# Redesigning a small binder against a viral DinB-like protein, residue by residue

The target is a DinB-like domain-containing protein from Kyanoviridae, a family of viruses that infect cyanobacteria. The binder is a 78-residue miniprotein. Nothing here was tested at the bench: the structures and the effects on binding are all a model's predictions.

Target sequence: MSLTYEKIPYSLSCLSQCLVKLEKCLTPDLLTPKYREENESNPMYGHCYHTTQAMYYLLDTDTLDIMSADDWRGEKHWWLRDREIDYDIDLTSEQYYLIDKKPPYLDGKISKWYGWKGRPHGRTLKLIKKMQPDIANIKIMYYN

Starting binder: QTLRDLYERLRERYSDVNLETVFGQPMLVARIKGVEAIAFLARSGLYRLLVDKDGKMLDERYKTIDEVYDAIMEVVNQ

Folding the sequences together gives this model.
Amino acid sequence: MSLTYEKIPYSLSCLSQCLVKLEKCLTPDLLTPKYREENESNPMYGHCYHTTQAMYYLLDTDTLDIMSADDWRGEKHWWLRDREIDYDIDLTSEQYYLIDKKPPYLDGKISKWYGWKGRPHGRTLKLIKKMQPDIANIKIMYYN
Amino acid sequence: QTLRDLYERLRERYSDVNLETVFGQPMLVARIKGVEAIAFLARSGLYRLLVDKDGKMLDERYKTIDEVYDAIMEVVNQ
């Protein structure tokens, strides 16, 4: 069983397009309920895990480490790091700059997805579909 | 201190500098001596600058267009 989606070229141009497109795709229906109140004033709050997972599978490279760390309030933040150029890829980092904070990259640790069962989380798949609406045959398949 | 000011300053010296609209987001897009740079005003009110020079990437925040210009030129002049 495999996820059907289109890989995104790993380039500055495509990353910048993803950054802008993502802001339009991070809708409240993708949020765990506990994040909804703060998300009203900080649109990227609550989206870092599924965004990180989406970008991990969408970017056409094999050089990415999955990173996480607790932020200043003790909440887990997720992002990607290109281990070959020591570059942090974080499409939801604006949630920190919006409130005059910085992402916790200095405390970053290589991490694993929660509860991996051979495919991305359902909210991650929904986000991928929102970011690739023109893929006519995006199909979510389950192993039985 | 706007992306148009950045555009005009860079265009004084370089030809491959454009103001583009990407999904409704105004962006400064430049290629200068092999350096690719993309700048835009983020929701925080900070300018976000993305740079790629020979696979070395930068992703930084700046308060002002002057800082963005200086950061681009620092990379270009390396």

In the starting model, the binder lays its strands across a target helix. Binder Met27, Ile38 and Leu50 cover target Leu12, Ser16 and Val20, largely through greasy contact. Binder Phe23, on a loop, sits against target Val20 and Lys21, and its backbone hydrogen-bonds to Lys24. At the other edge, binder Ser44 and Arg61 meet target Glu94, while the Arg48 side chain hydrogen-bonds to the backbone of target Asp90. Binder Met57 and Asp59 lie against target Tyr87.

Each variant below was built from the best design so far, which I'll call the reference. Only a variant predicted to bind better took over that role.

## The central strands over Leu12 and Val20

The first variant combined glutamine 25 to methionine with aspartate 52 to serine, both on strands. What the pair was predicted to do to binding was leave it about as it was. Methionine 25 still covered target Val20, and serine 52 still touched Leu12. The Phe23 backbone bond to Lys24 disappeared, while binder Phe40 gained contact with Leu19. With the direct contacts preserved, a near-neutral result seems reasonable.

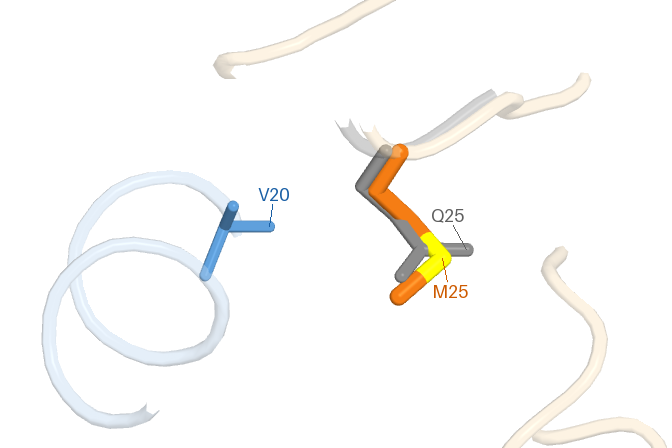
Binder glutamine 25 to methionine beside target Val20, with the old side chain gray, the new one orange and the target's residues blue. These views use one predicted model apiece and draw its polar contacts as dashes; only those that persist from model to model count as bonds in the text.

Next came methionine 27 to threonine and arginine 48 to leucine, also on strands, and the predicted consequence was much worse binding. In the reference, Met27 covered target Ser16 and Val20, while Arg48 lay on Leu19 and bonded to the Asp90 backbone. The model could not settle on a pose for the variant, so its new contacts can't be read. Leucine cannot make arginine's polar bond, which probably contributed.

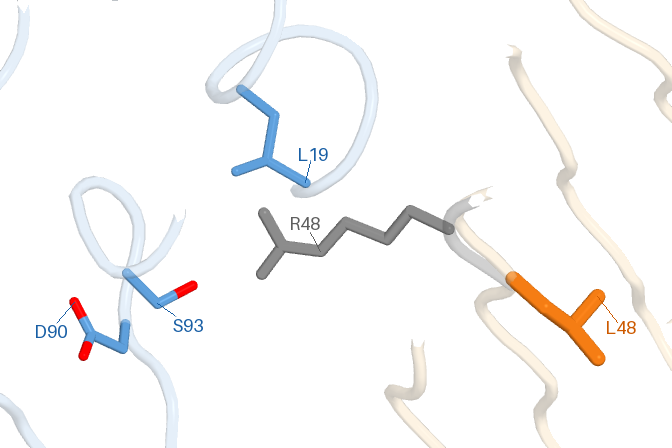
Binder arginine 48 to leucine, laid onto the earlier design's pose, near target Leu19, Asp90 and Ser93.

Here serine 44 to alanine, on a loop, and leucine 50 to glutamine, on a strand, lowered predicted binding by a large margin. Ser44 had hydrogen-bonded to target Glu94 and touched Tyr97; Leu50 had covered Leu12 and Ser16. Again no trustworthy pose emerged. A polar glutamine is likely a poor substitute for leucine against Leu12, but the pair doesn't show which replacement did more harm.

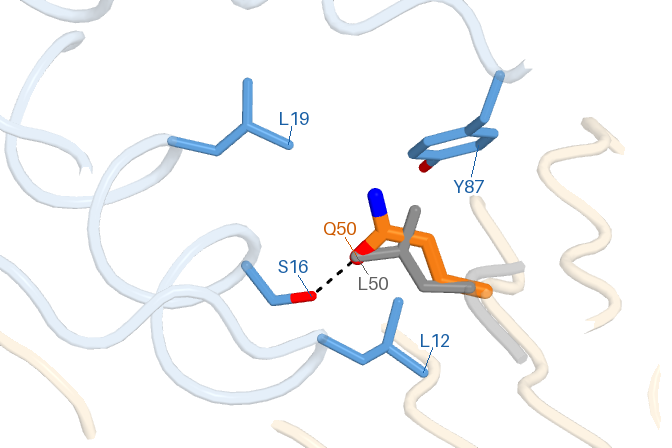
Binder leucine 50 to glutamine near target Leu12, Ser16, Leu19 and Tyr87.

## The Glu94 corner and its neighbours

Under glycine 55 to proline and arginine 61 to glutamate, the interface was predicted to become far weaker. Position 55, on a loop, only grazed target Ile85 before and after. Arg61, on a strand, had hydrogen-bonded to Ser93, formed a salt bridge with Glu94 and rested on Tyr97. Glutamate 61 stayed near Glu94 and Tyr97 but lost both polar links. Two negative charges side by side repel, which is the likeliest reason here, though the proline was never tested apart.

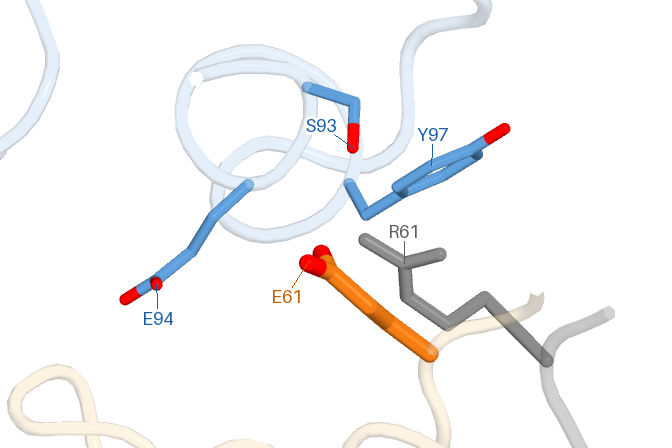
Binder arginine 61 to glutamate near target Ser93, Glu94 and Tyr97.

What methionine 27 to tyrosine plus leucine 50 to tryptophan was predicted to do was weaken binding. Tyrosine 27 kept its contacts with target Ser16 and Val20. Tryptophan 50 kept Leu12 and Ser16 and added Leu15, Leu19 and Leu91. Elsewhere, Gln25 lost Val20, Arg48 lost Leu19 and the Phe23 backbone lost its bond to Lys24. The extra bulk may have pushed these neighbours aside, so more contact at one position did not mean a better interface.

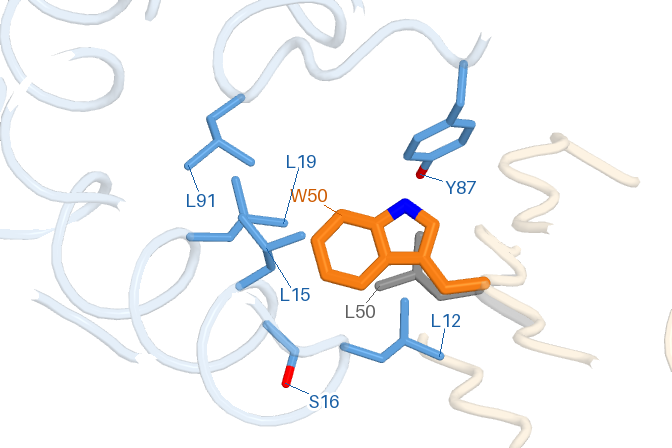
Binder leucine 50 to tryptophan near target Leu12, Leu15, Ser16, Leu19, Tyr87 and Leu91.

The next pair was serine 44 to aspartate and arginine 48 to leucine, and its consequence was predicted to be far worse binding. Ser44 had been hydrogen-bonded to target Glu94, and Arg48 to the Asp90 backbone. The model found no reliable pose. Aspartate 44 would bring a negative charge towards negative Glu94, a plausible penalty, but the loss of Arg48 confounds the reading.

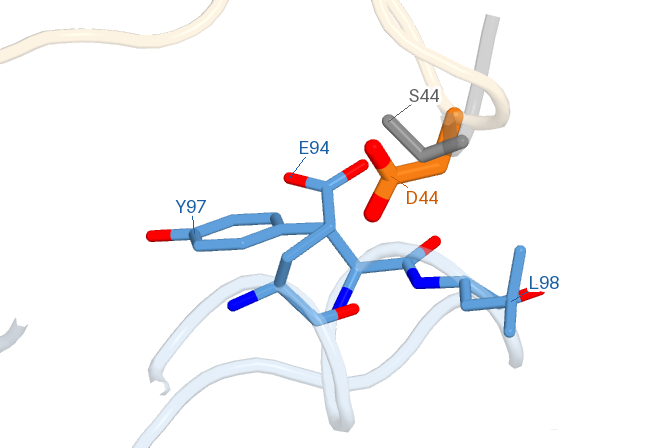
Binder serine 44 to aspartate, laid onto the earlier design's pose, near target Glu94, Tyr97 and Leu98.

## Positions 40 to 43, facing Val20 and Glu23

Here phenylalanine 40 to valine, on a strand, and arginine 43 to serine, on a loop, raised predicted binding, so both were carried into a new reference. Phe40 had only brushed target Leu19, whereas valine 40 sat against Val20. Arg43 had touched Pro43 and Leu98 and made a backbone bond to Glu94; serine 43 made its backbone bond to Glu23 instead. Binder Phe23 moved from Val20 to Pro133. The smaller side chains may have let the strands settle closer, but the two replacements were never separated.

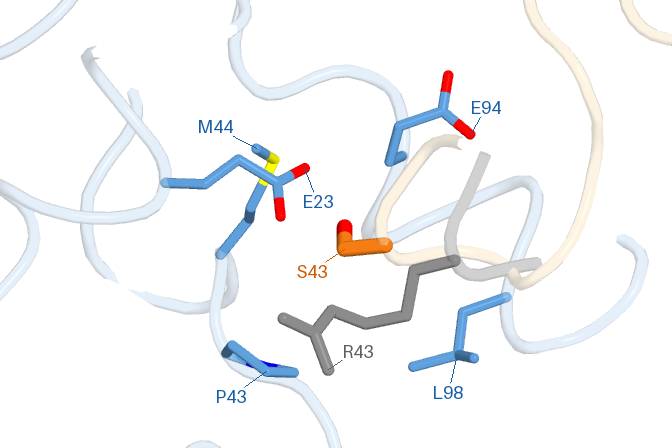
Binder arginine 43 to serine near target Glu23, Pro43, Met44, Glu94 and Leu98.

Under alanine 42 to arginine and lysine 56 to arginine, both on strands, the interface was predicted to become neither clearly stronger nor weaker. Arginine 42 kept contact with target Glu94, reached Leu19 and formed a salt bridge with Glu23. Position 56 had no steady contact either way. Meanwhile, binder Val22, Phe23 and Gln25 lost contacts with Lys21, Pro133 and Lys24 respectively. Those losses may have offset the new salt bridge.

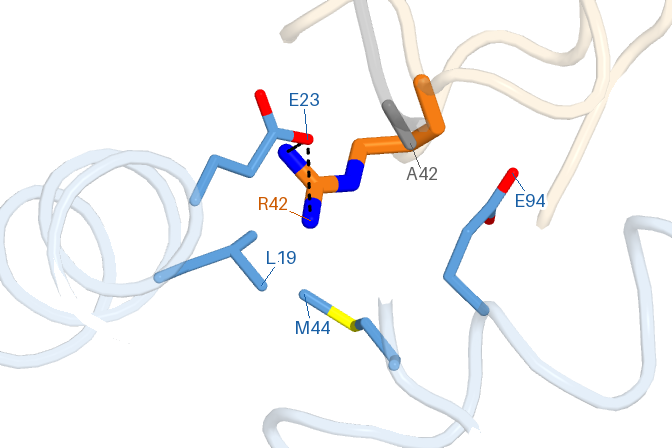
Binder alanine 42 to arginine near target Leu19, Glu23, Met44 and Glu94.

What valine 40 to isoleucine, again with lysine 56 to arginine, was predicted to do was weaken binding. Valine 40 had sat on target Val20; isoleucine 40 held no steady contact, although Phe23 returned to Val20. Position 56 again touched nothing, so the isoleucine is the likelier cause. Its slightly larger side chain may not fit this spot.

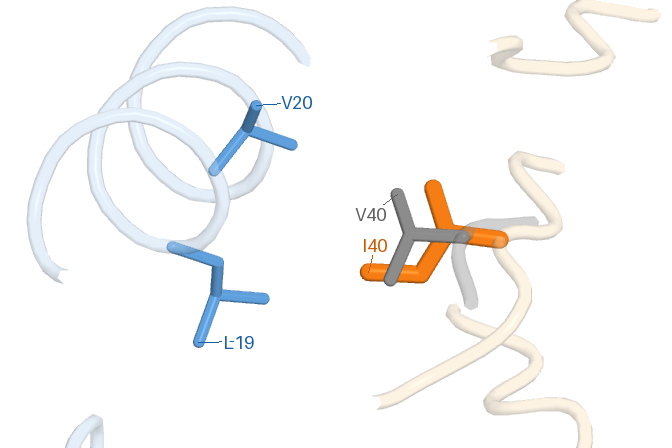
Binder valine 40 to isoleucine near target Leu19 and Val20.

## Strand ends and the contacts with Lys24 and Glu94

Then came aspartate 52 to methionine and arginine 61 to glutamine, with the consequence that binding was predicted to hold about level. Methionine 52 rested more firmly on target Leu12, while binder Glu36 and Ile38 let go of that residue. Glutamine 61 lost the salt bridge to Glu94 but kept the hydrogen bond to Ser93 and the contact with Tyr97. A neutral polar side chain appears tolerable at 61, unless methionine 52 was masking a cost.

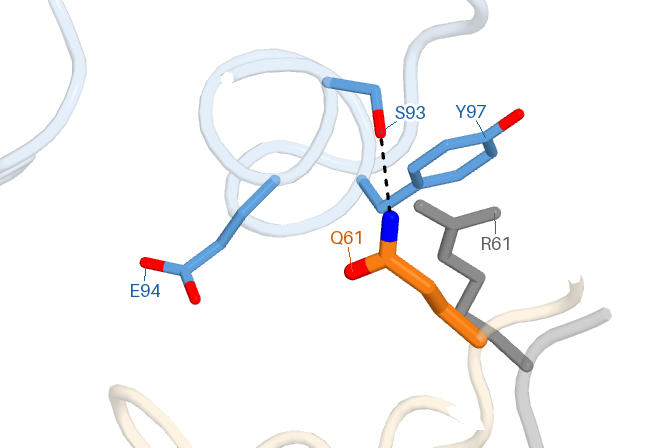
Binder arginine 61 to glutamine near target Ser93, Glu94 and Tyr97.

Here valine 22 to alanine and glutamate 36 to arginine, both on strands, lowered predicted binding. Valine 22 had covered target Gln17, Val20 and Lys21; alanine 22 kept only Val20. Glu36 had touched Leu12, and arginine 36 made no steady contact. Alanine's smaller surface plausibly accounts for part of the loss, but the share belonging to position 36 is unknown.

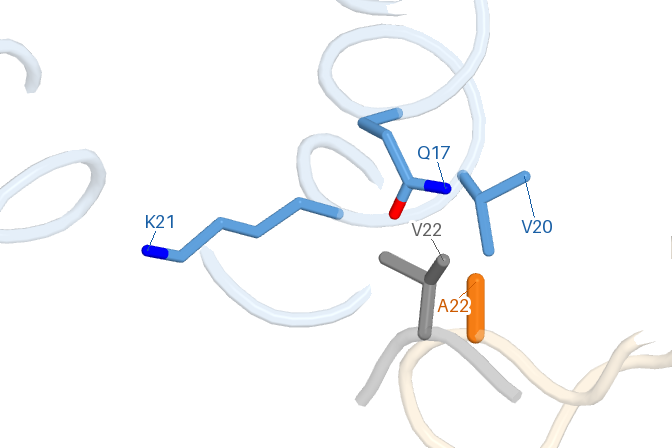
Binder valine 22 to alanine near target Gln17, Val20 and Lys21.

Under glutamine 25 to aspartate and serine 44 to asparagine, the interface was predicted to become stronger, and both replacements joined the reference. Gln25 had rested on target Val20 and Lys24; aspartate 25 formed a salt bridge with Lys24. Asparagine 44 lost serine's hydrogen bond to Glu94 and its contact with Tyr97, but still touched Glu94 and Leu98. The Phe23 backbone bonded to Lys24 again, and Arg48 gained a bond to Ser93. Pairing opposite charges at Lys24 is the clearest likely benefit, though asparagine's share can't be separated.

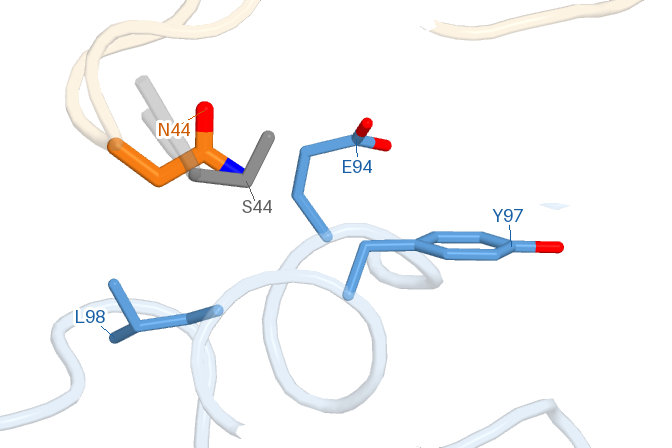
Binder serine 44 to asparagine near target Glu94, Tyr97 and Leu98.

What asparagine 44 to alanine plus arginine 61 to lysine was predicted to do was weaken binding. Alanine 44 kept its neighbours and even gained a backbone bond to target Glu94. Lysine 61 kept Ser93 and Tyr97 but lost the salt bridge to Glu94. Ser43 lost its bonds to Glu23, and Arg48 its bond to Ser93. Because glutamine 61 had kept the same contacts as this lysine without a clear cost, the contacts at 61 alone don't explain the drop.

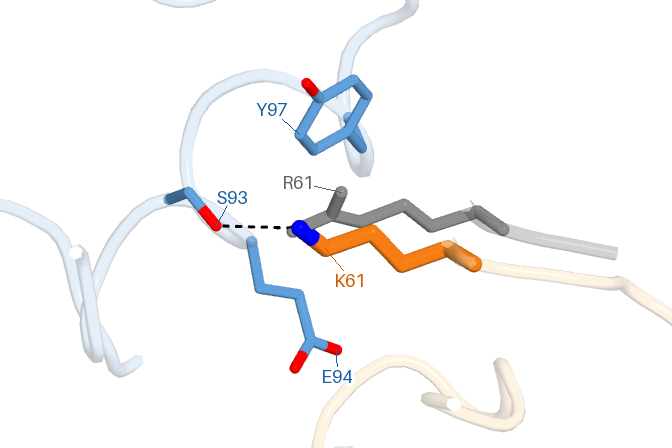
Binder arginine 61 to lysine near target Ser93, Glu94 and Tyr97.

## The Phe23 loop and the strands beside it

Glutamate 20 to tyrosine and phenylalanine 23 to arginine followed, and their consequence was predicted to be far worse binding. Glu20 had barely met target Gln17. Phe23 had been nestled among Lys21, Cys25 and Pro133, with its backbone bonded to Lys24. No dependable pose came back. Arginine 23 would place a positive charge beside two lysines, which likely hurt, though tyrosine 20 was not ruled out.

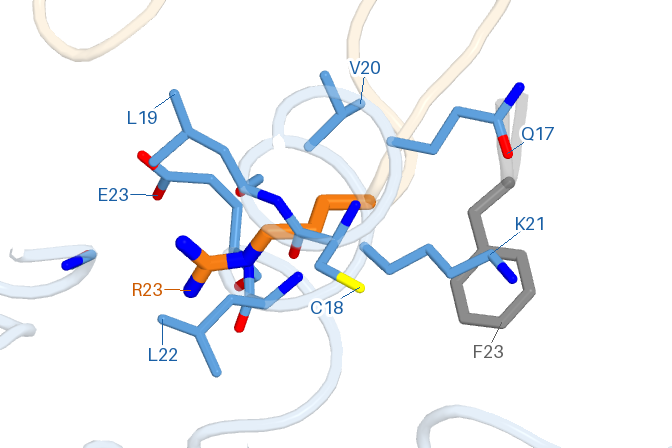
Binder phenylalanine 23 to arginine, laid onto the earlier design's pose, among target residues Gln17 to Glu23 and Leu91.

Here aspartate 25 to phenylalanine and leucine 46 to proline, both on strands, lowered predicted binding severely. Phenylalanine 25 gave up the salt bridge with target Lys24 for contact with Val20 and Glu23. Proline 46 grazed Tyr97 much as leucine had. Ser43 lost its backbone bond to Glu23, and Asn44 lost Glu94 and Leu98. Proline commonly disrupts strands, so it is a strong suspect, alongside the lost charge pair.

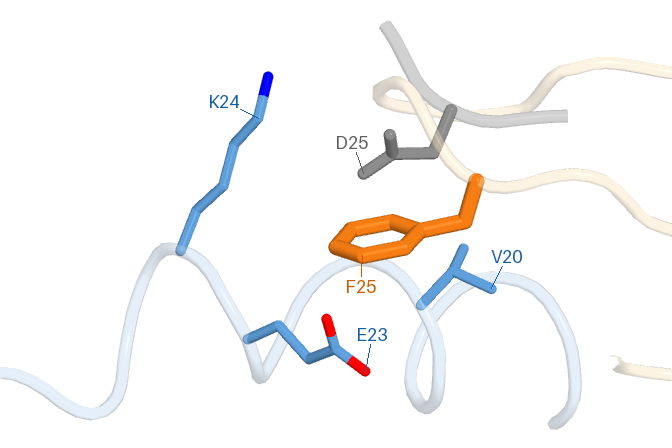
Binder aspartate 25 to phenylalanine near target Val20, Glu23 and Lys24.

Under isoleucine 38 to leucine and leucine 46 to methionine, the interface was predicted to become weaker. Leucine 38 kept every contact isoleucine had made, with target Leu12, Ser13 and Ser16. Methionine 46 lost only a faint touch on Tyr97. These contacts offer little explanation.

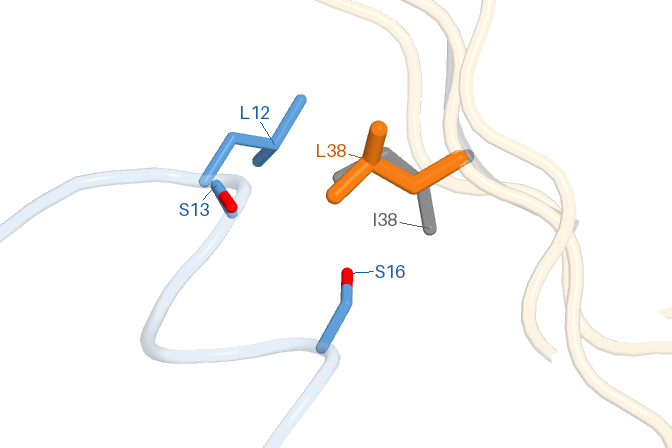
Binder isoleucine 38 to leucine near target Leu12, Ser13 and Ser16.

## Arg48, Met27 and the Tyr87 edge

What serine 43 to histidine plus arginine 48 to glycine was predicted to do was weaken binding drastically. Ser43 had bonded to target Glu23. Arg48 had covered Leu19, bonded to Ser93 and the Asp90 backbone, and paired with Glu94. The model gave no usable pose. Glycine has no side chain to replace any of Arg48's contacts, a probable major loss, while histidine's effect remains unresolved.

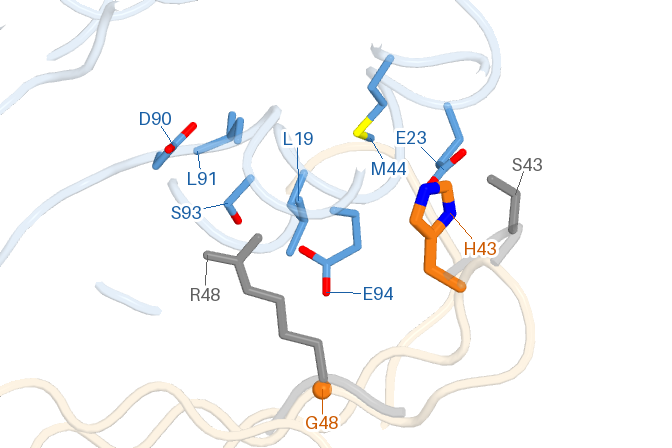
Binder arginine 48 to glycine and serine 43 to histidine, laid onto the earlier design's pose, near target Leu19, Glu23, Met44, Asp90, Leu91, Ser93 and Glu94.

The next variant carried methionine 27 to valine and valine 40 to tyrosine, and binding was predicted to worsen greatly. Valine 27 kept target Val20 but lost Ser16 and Gln17, consistent with its shorter side chain. Tyrosine 40 held Val20 and added Leu19, yet that extra contact did not rescue the design. Arg48 also lost its bond to Ser93.

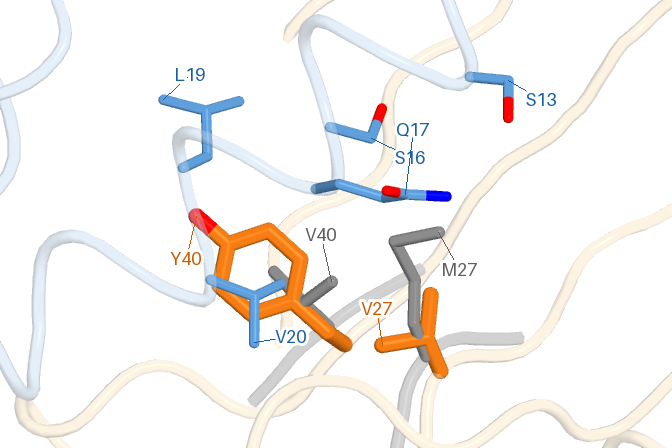
Binder methionine 27 to valine and valine 40 to tyrosine near target Ser13, Ser16, Gln17, Leu19 and Val20.

Here alanine 42 to methionine and aspartate 59 to leucine, both on strands, sharply lowered predicted binding. Methionine 42 gained target Leu19 and held Glu23. Leucine 59 still lay on Tyr87 but, being nonpolar, could not keep aspartate's hydrogen bond, a likely part of the cost. Met27 lost Val20, and Asn44 exchanged its packing on Glu94 and Leu98 for a hydrogen bond to Glu94.

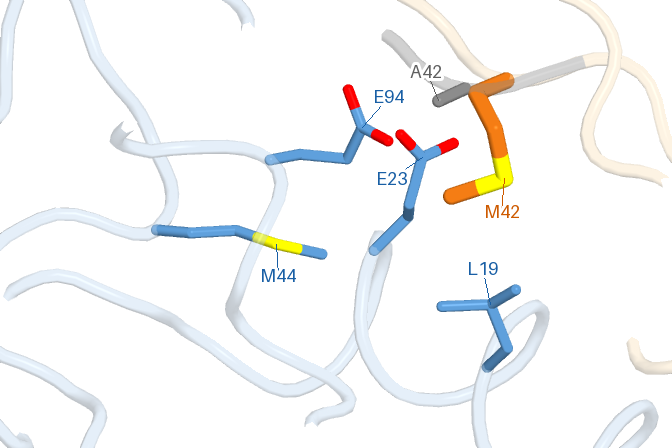
Binder alanine 42 to methionine near target Leu19, Glu23, Met44 and Glu94.

The best design overall was therefore the reference carrying valine 40, serine 43, aspartate 25 and asparagine 44. It was predicted to bind far better than the start, with a confidently modelled interface.

Final binder: QTLRDLYERLRERYSDVNLETVFGDPMLVARIKGVEAIAVLASNGLYRLLVDKDGKMLDERYKTIDEVYDAIMEVVNQ

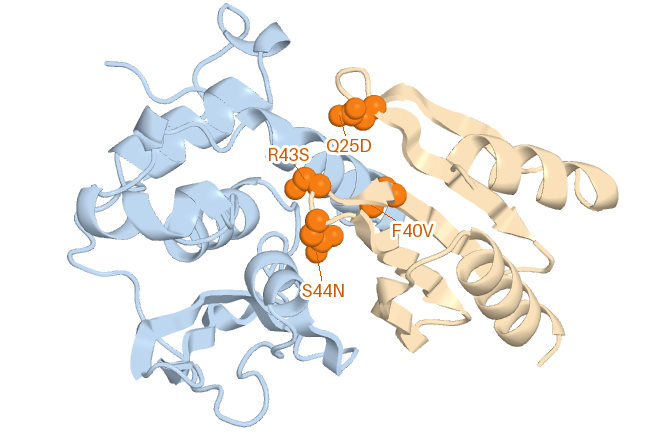
The whole final complex, with the target pale blue, the binder pale orange and the side chains changed from the start shown as orange spheres.

## What this target wants from a binder

Over target Leu12, Ser16 and Val20, the predictions favor medium-sized greasy side chains: methionine at 27, isoleucine at 38, leucine at 50 and valine at 22 and 40. Larger, smaller or more polar substitutes there all appeared in weaker variants, though always alongside a second replacement. At 40, valine was predicted to do better than phenylalanine, isoleucine or tyrosine in the pairs tried.

Near target Lys21 and Lys24, they favor aromatic Phe23 and a negative charge at 25. Methionine 25 was tolerated in the starting design, so the charge looks helpful rather than essential. Arginine at 23 is best avoided.

Around target Asp90, Ser93 and Glu94, Arg48 looks central: every variant without it was predicted to be far worse, always with a partner change. Position 61 suits arginine and seemingly tolerates glutamine, while glutamate is a poor prospect beside Glu94. Asparagine at 44 and serine at 43 belong to the best design, but their separate value is unproven. At target Tyr87, keeping Asp59 is the safer choice.

Finally, the predictions caution against judging a replacement by the contacts it adds. Tryptophan 50 and tyrosine 40 both reached more of the target, and both sat in weaker variants.